Student: This site looks awkward. The target shows a greasy patch on its helices (L56, F57, Y59, V60), but charged and polar residues crowd around it: K63, H64 and E67 on one side, N81 and K83 on the other, with the strand D75 to T78 in between. How does one binder suit both?

Tutor: It needs greasy side chains over the patch, well-placed charges at the rim, and hydrogen bonds where backbone is exposed. The target is a polymerase nucleotidyl transferase domain-containing protein from Alphaproteobacteria, and the binder is a nanobody. Nobody has made or tested any of these binders: structures and outcomes alike are computed.

Student: Here are the sequences, each numbered straight along its chain rather than by an antibody scheme.
Target: MTRDEVVAALRLHAELFTRFGVKGASLFGSVVRDEAKPMSDVDLMVEFLPGQPGGLFRYVELKHALEGVLGRPVDLITKNNIKPRLKERILAECLPVFGDEVCEA
Starting nanobody, our first parent: EVQLQESGGGLVQAGGSLRLSCAASGSIADYYVPGWYRQAPGKQREVVAVIDDGGITEYVDSVKGRFTISRDNAKNTVYLQMNSLKPEDTAVYYCNVIRNNGGGSEEWGKGTLVTVSS

Modelled complex:
Amino acid sequence: MTRDEVVAALRLHAELFTRFGVKGASLFGSVVRDEAKPMSDVDLMVEFLPGQPGGLFRYVELKHALEGVLGRPVDLITKNNIKPRLKERILAECLPVFGDEVCEA
Amino acid sequence: EVQLQESGGGLVQAGGSLRLSCAASGSIADYYVPGWYRQAPGKQREVVAVIDDGGITEYVDSVKGRFTISRDNAKNTVYLQMNSLKPEDTAVYYCNVIRNNGGGSEEWGKGTLVTVSS
């Protein structure tokens, strides 16, 4: 999938983000750079509304639902869990696809 | 890439216990969320238990109080202790790991069969 195809699919299914309490979502990584191979994972960063998604099972459900929408593995990360070594790269490559801006430090 | 191998499945009488093990080919200590899933005949695969890298666990309601997920990071192994087994626990049990901070995807084991006879 190209960057534009991934963005279109996520926007078409934006109700999924609302259902799981996602405040904002952004792509990063090879999809944003248009360097994704046919089997590349889709890197997606999310921020949840307070008290969401409501447990580890809902986090896993969201990941698998996104994979169903895209037909590809999804590397789902939460903004608050970003390891320091990845933060600079993610902010440099961040492309918003839903809701509030999550690319800010 | 991490490879997962389950073991410890088998035939057991109702009320009995089994301990499933999931050996990983490499470190799963940091950034991984291991889990156990099961698929009963004619049903979709369902999540049974997960454990995060901080040790927080969650269980499906039908196994609460009977099953315990744990991990031994020194051995790269995840466990599922299954007590008070019921016939409805009969399924193929799969180990899974999800990397939760970027840099990897989900890995699945091949599964181990658990059969609980009445």
């Amino acid at each position: 999938m190209t960057r534009d195809e991934v963005v279109a699919a996520l926007r078409l299914h934006a109700e999924l983000f609302t259902r799981f309490g996602v405040k904002g979502a952004s792509l990063f990584g090879s999809v944003v750079r248009d360097e994704a191979k046919p089997m590349s994972d889709v890197d997606l960063m999310v921020e949840f509304l307070p008290g969401q998604p409501g447990g580890l099972f809902r986090y896993v459900e969201l990941k698998h639902a996104l994979e169903g929408v895209l037909g590809r593995p999804v590397d789902l990360i939460t903004k608050n869990n970003i390891k320091p070594r990845l933060k600079e790269r993610i902010l440099a490559e961040c492309l918003p696809v839903f809701g509030d801006e999550v690319c800010e430090a | 890439e991490v490879q997962l191998q389950e073991s410890g499945g088998g035939l057991v009488q109702a009320g009995g216990s089994l301990r499933l093990s999931c050996a990983a080919s490499g470190s799963i200590a940091d950034y991984y969320v291991p889990g156990w899933y099961r698929q009963a005949p004619g049903k979709q695969r369902e999540v049974v238990a997960v454990i995060d890298d901080g040790g927080i666990t969650e269980y499906v309601d039908s196994v609460k109080g009977r099953f315990t997920i744990s991990r031994d990071n020194a051995k790269n192994t995840v466990y599922l202790q299954m007590n008070s087994l019921k016939p409805e626990d009969t399924a193929v049990y799969y180990c899974n790991v999800i990397r939760n901070n970027g840099g990897g995807s989900e890995e699945w084991g091949k599964g181990t069969l658990v059969t609980v006879s009445s």

Student: I'll start in CDR3. E106 packs on the target's K63 and H64 and hydrogen-bonds to H64, though it sits near the like-charged E67. G102 only grazes I77. Does the G102→V + E106→H variant gain or lose affinity?

Tutor: It is predicted to lose affinity, so the parent stays. The model finds no placement it trusts for this variant, so there are no new contacts to compare. Histidine gives up the negative charge beside K63, which may matter, but the two mutations came together and can't be separated.

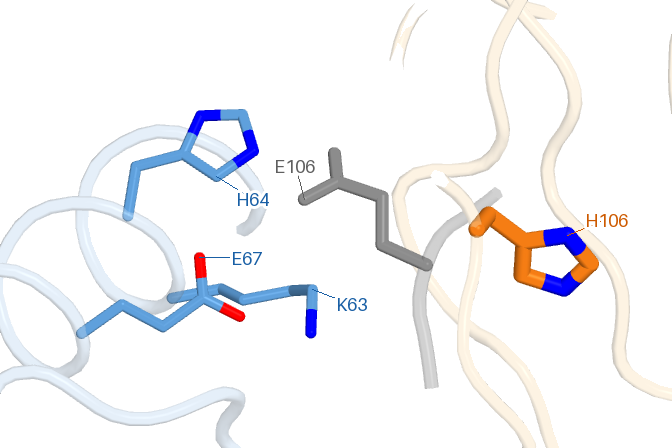
Close-up of E106→H laid onto the parent's pose, with the old side chain gray, the new one orange and the target's K63, H64 and E67 blue. Dashes in these pictures mark polar contacts in a single prediction; the text counts only contacts that most of the models share.

Student: What about a gentler change there, E106→D: keep, cut or indifferent?

Tutor: Indifferent; predicted binding is about the same, and the parent stays. D106 loses E106's contacts with H64 but forms a salt bridge with the target's K63, still near E67. Keeping the acid's charge probably explains the tolerance. Elsewhere, Y32 and Y37 gain contacts with Y59 and V60, while Y31 lets go of K83.

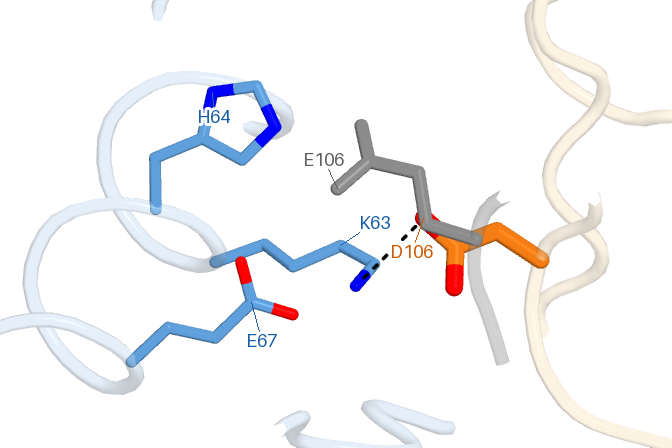
Close-up of E106→D beside the target's K63, H64 and E67.

Student: Now CDR2. E58's side chain hydrogen-bonds to the backbone of the target's L56 and F57, and it packs on F57. If we introduce E58→Y, should we expect improvement?

Tutor: No, expect a steep decline; the parent stays. The predicted complex loses its definition, so Y58 has no reliable contacts to report. Tyrosine is bulkier and uncharged, and it likely can't stand in for the glutamate's hydrogen bonding.

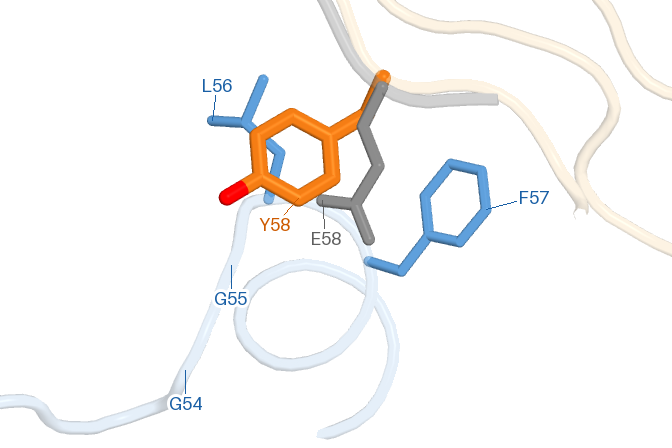
Close-up of E58→Y laid onto the parent's pose, near the target's G54, G55, L56 and F57.

Student: Next, D52→I + I98→L. D52, in CDR2, packs on the target's L56; I98, in CDR3, packs on V60 and K63. Does this variant gain or lose affinity?

Tutor: It is predicted to lose a great deal of affinity, and the parent stays. Again the model can't settle the binder on the site. One mutation swaps an acid for a greasy side chain and the other only reshapes a greasy one, but nothing here shows which does the harm.

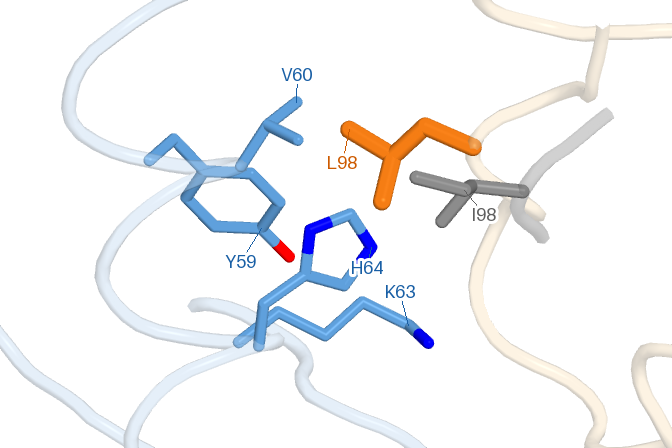
Close-up of I98→L near the target's Y59, V60, K63 and H64.

Student: Then test position 98 alone. I98→N: keep, cut or indifferent?

Tutor: Cut; binding is predicted to worsen, and the parent stays. Isoleucine's contacts with the target's V60 and K63 have no dependable replacement, because the variant's pose is uncertain. A polar amide is probably a poor partner for greasy V60.

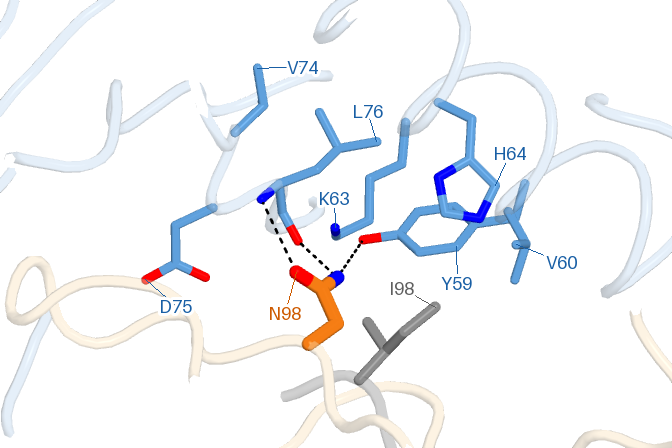
Close-up of I98→N near the target's Y59, V60, K63, H64, V74, D75 and L76.

Student: And a charge there, with a second change? G104's backbone hydrogen-bonds to the target's D75. If we introduce I98→K + G104→H, should we expect improvement?

Tutor: No, expect a decline; the parent stays. Neither new residue has a trustworthy position. Lysine would bring a positive charge towards the target's K63, a plausible source of repulsion, but G104→H changes at the same time, so the blame stays shared.

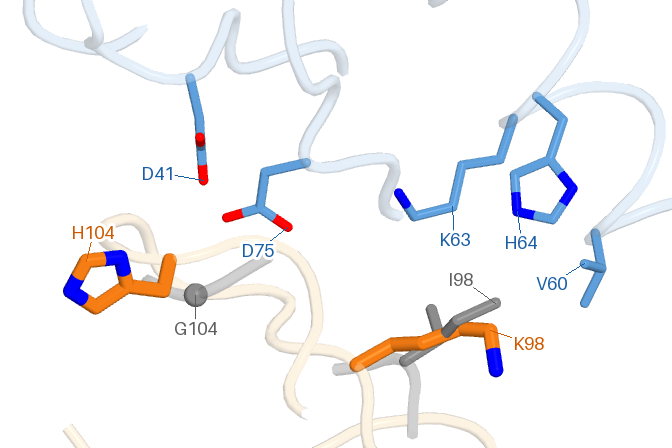
Close-up of I98→K + G104→H near the target's D41, V60, K63, H64 and D75.

Student: Here's a small one: G103→A, in CDR3, where the glycine only brushes the target's D75. Does it gain or lose affinity?

Tutor: Neither; predicted affinity is about the same, and the parent stays. A103 makes only glancing contact with K83 and L86 instead. One added methyl group at such a lightly used position probably changes little.

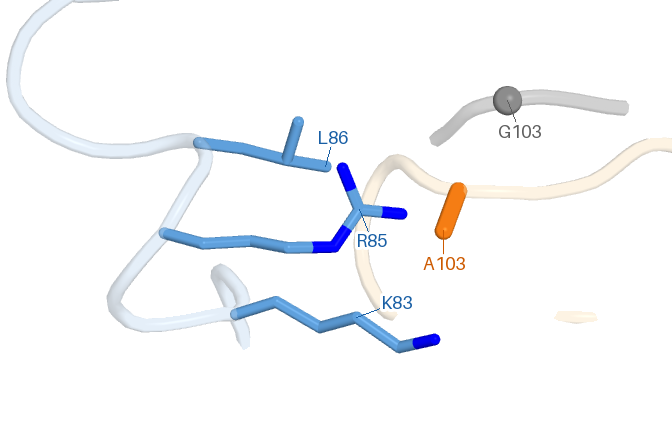
Close-up of G103→A near the target's K83, R85 and L86.

Student: S105 is similar, lightly touching the target's D41, P73 and D75. S105→G: keep, cut or indifferent?

Tutor: Indifferent; binding is predicted to stay about level, and the parent stays. G105 still skims D41 and D75, while Y31 loses its packing on K83. The serine side chain was probably contributing little.

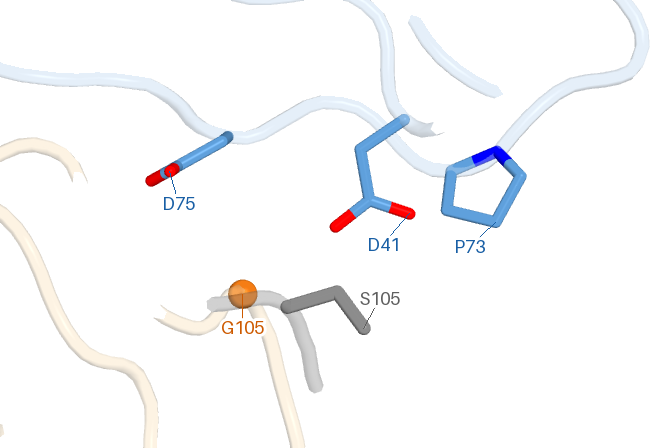
Close-up of S105→G near the target's D41, P73 and D75.

Student: N101, also in CDR3, packs on the target's K83. If we introduce N101→D, should we expect improvement?

Tutor: Yes, improvement is expected, and this variant becomes the parent. D101 packs on N81 and K83, and its backbone hydrogen-bonds with K83's backbone. A negative charge near a lysine is a likely benefit. The rest of the interface shifts too: Y32 now packs on Y59 and V33 on L56, while Y31 loses K83, I98 loses V60 and E106 loses its packing on H64. R99 also ends up near the like-charged K83.

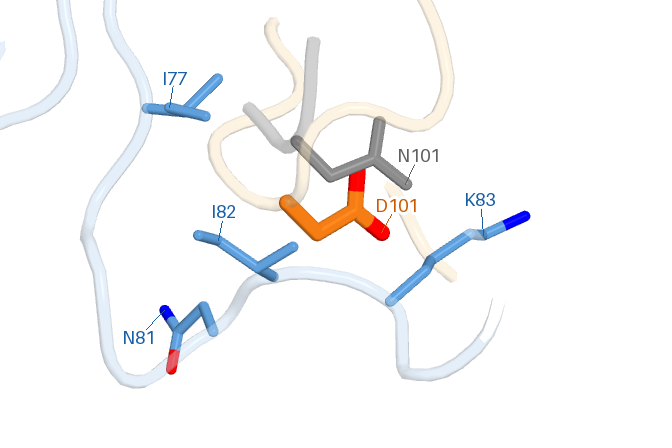
Close-up of N101→D near the target's I77, N81, I82 and K83.

Student: So D101 is carried forward. V33, in CDR1, now packs on the target's L56. Does V33→L gain or lose affinity?

Tutor: It is predicted to gain affinity, so L33 joins D101 in the parent. Leucine packs on the same L56, and E58 now packs there too, though D101 loses its contact with N81. The larger greasy side chain probably suits this greasy spot better.

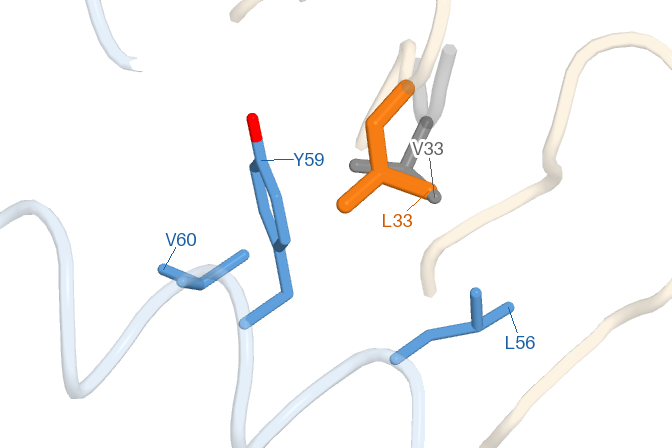
Close-up of V33→L near the target's L56, Y59 and V60.

Student: Next door, Y32 packs on the target's Y59. Y32→L: keep, cut or indifferent?

Tutor: Cut; binding is predicted to worsen, and the parent stays. L32 still packs on Y59, and G103's backbone even gains a hydrogen bond to D75. What has gone is the aromatic ring, which leucine probably can't replace against another tyrosine.

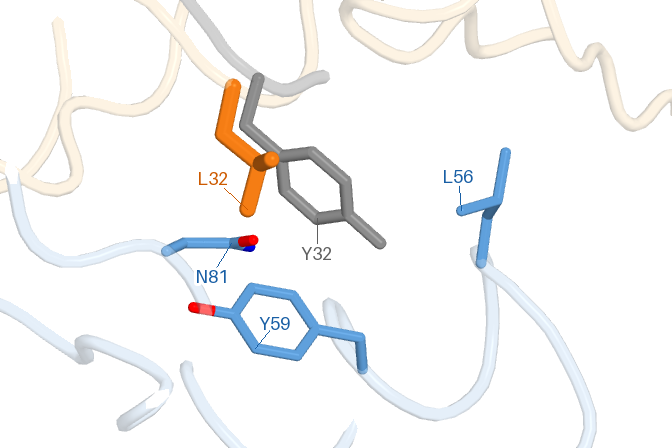
Close-up of Y32→L near the target's L56, Y59 and N81.

Student: Back to CDR3. In this parent, D101 packs on the target's K83 and pairs with it backbone to backbone, and S105 hydrogen-bonds to D41. If we introduce D101→A + S105→K, should we expect improvement?

Tutor: No, expect a severe decline; the parent stays. A101 loses the backbone pairing and only grazes I77, K83 and L86, while K105 packs on D41. Losing the acid near K83 may well hurt, but the pair doesn't prove it.

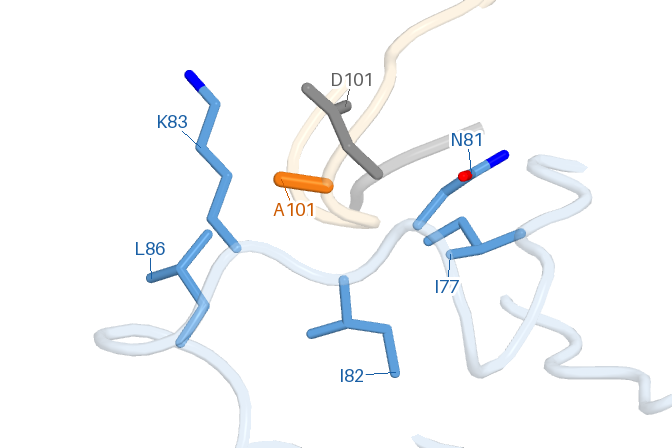
Close-up of D101→A near the target's I77, N81, I82, K83 and L86.

Student: Then D101→Y, alone. Does it gain or lose affinity?

Tutor: It is predicted to lose affinity, and the parent stays. Y101 abandons K83, packs on the target's F28 and L86, and makes a backbone hydrogen bond to D75. E106 regains H64, and R99 is no longer close to K83. Those gains apparently don't make up for the lost acid and its pairing at K83.

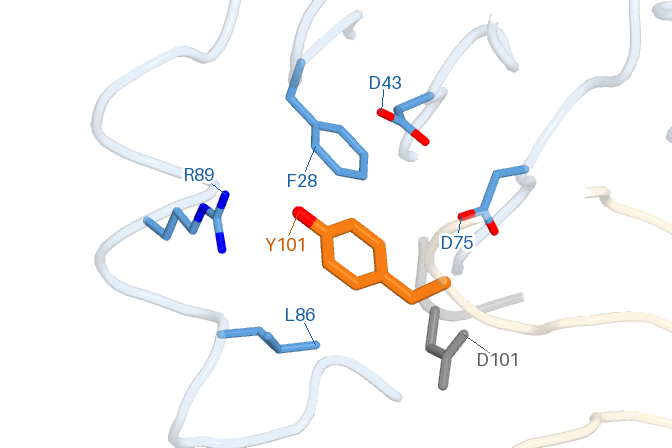
Close-up of D101→Y, with the old binder laid onto the new pose, near the target's F28, D43, D75, L86 and R89.

Student: Let me try CDR1 again with Y32→V: keep, cut or indifferent?

Tutor: Cut; binding is predicted to worsen, and the parent stays. V32 has no lasting contact with the target. L33 reaches Y59 and I98 regains V60, yet that seems not to compensate. Valine, like leucine, lacks the aromatic ring, and it is smaller still.

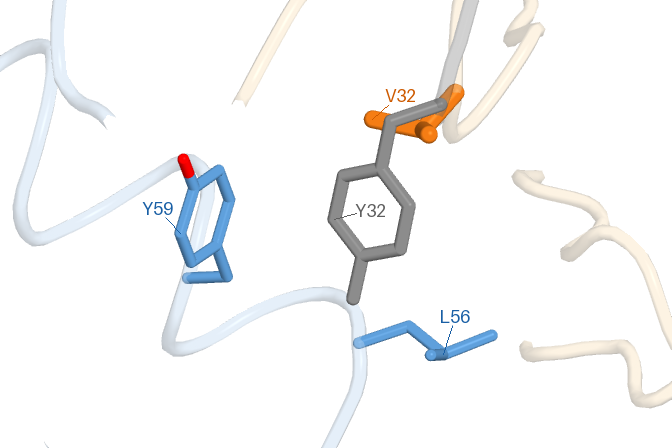
Close-up of Y32→V near the target's L56 and Y59.

Student: What about L33→I + N100→D? N100, in CDR3, packs on the target's N81 and pairs with T78 backbone to backbone. Should we expect improvement?

Tutor: No, expect a decline; the parent stays. I33 leaves L56 for Y59. D100 keeps the T78 pairing and hydrogen-bonds to N81, but now packs on Y59 instead. Losing the greasy contact with L56 could be costly, though the two mutations can't be told apart.

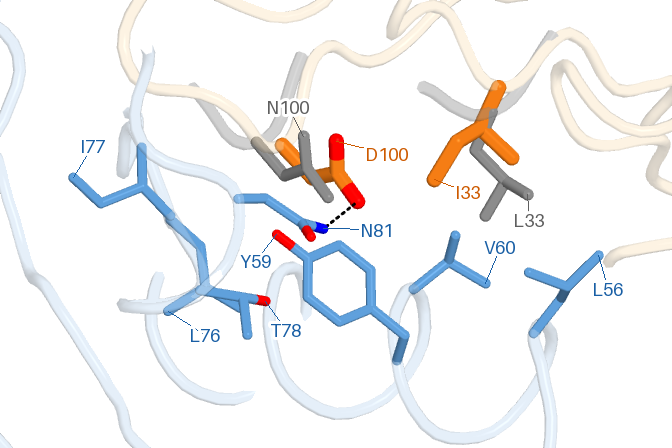
Close-up of L33→I + N100→D near the target's L56, Y59, V60, L76, I77, T78 and N81.

Student: Now P34→V + S105→G. P34 sits in CDR1 without a steady contact on the target, and S105 hydrogen-bonds to D41. Does this variant gain or lose affinity?

Tutor: It is predicted to gain a great deal of affinity, and both mutations enter the parent. The contacts don't explain why. V34 still has no steady contact, G105 gives up the D41 bond and merely grazes D75, and E106 trades its hydrogen bond to H64 for a salt bridge with K63. S105→G alone was neutral in the first parent, which hints at P34→V or the combination, but that background was different.

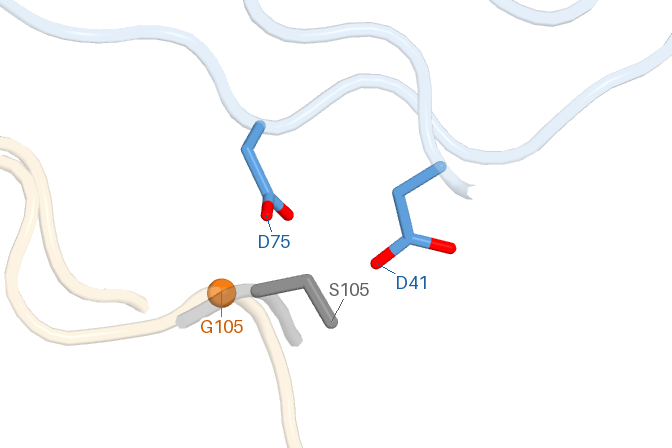
Close-up of S105→G near the target's D41 and D75.

Student: So where do we end up?

Tutor: That last variant is the overall best, predicted to bind far better than the start. It carries V33→L, P34→V, N101→D and S105→G.
Final design: EVQLQESGGGLVQAGGSLRLSCAASGSIADYYLVGWYRQAPGKQREVVAVIDDGGITEYVDSVKGRFTISRDNAKNTVYLQMNSLKPEDTAVYYCNVIRNDGGGGEEWGKGTLVTVSS

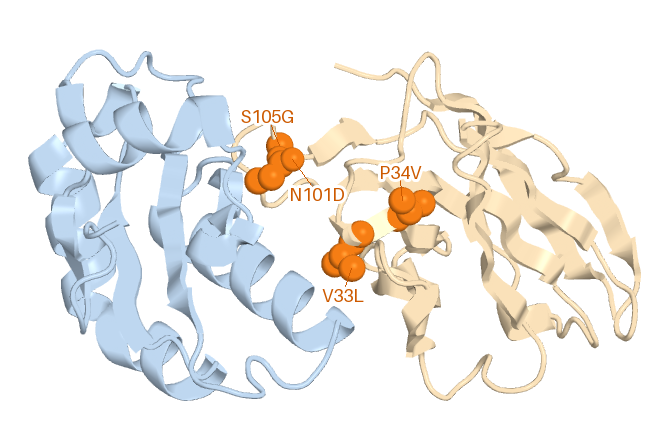
The whole final complex, with the target pale blue, the binder pale orange and the side chains that differ from the start as orange spheres.

Student: What does this target want from a binder, then?

Tutor: Over the greasy patch, the predictions favor leucine at 33 against the target's L56, and tyrosine at 32 against Y59, where leucine and valine both fall short. They favor isoleucine at 98, by V60 and K63; asparagine is worse there, while lysine and leucine failed only in company. V47 and V50 also cover L56 and F57, but were never varied.

Around the rim, they favor acids: aspartate at 101 by K83, ahead of asparagine and tyrosine, and glutamate or aspartate at 106 by K63. Glutamate at 58 should stay for its hydrogen bonds to the backbone of L56 and F57.

Avoid trading these acids for neutral side chains, or putting polar ones against the patch. Small changes at 103 and 105 look tolerable. Positions 52 and 100 remain open, since they changed only in pairs, and the benefit of valine at 34 still needs a test on its own.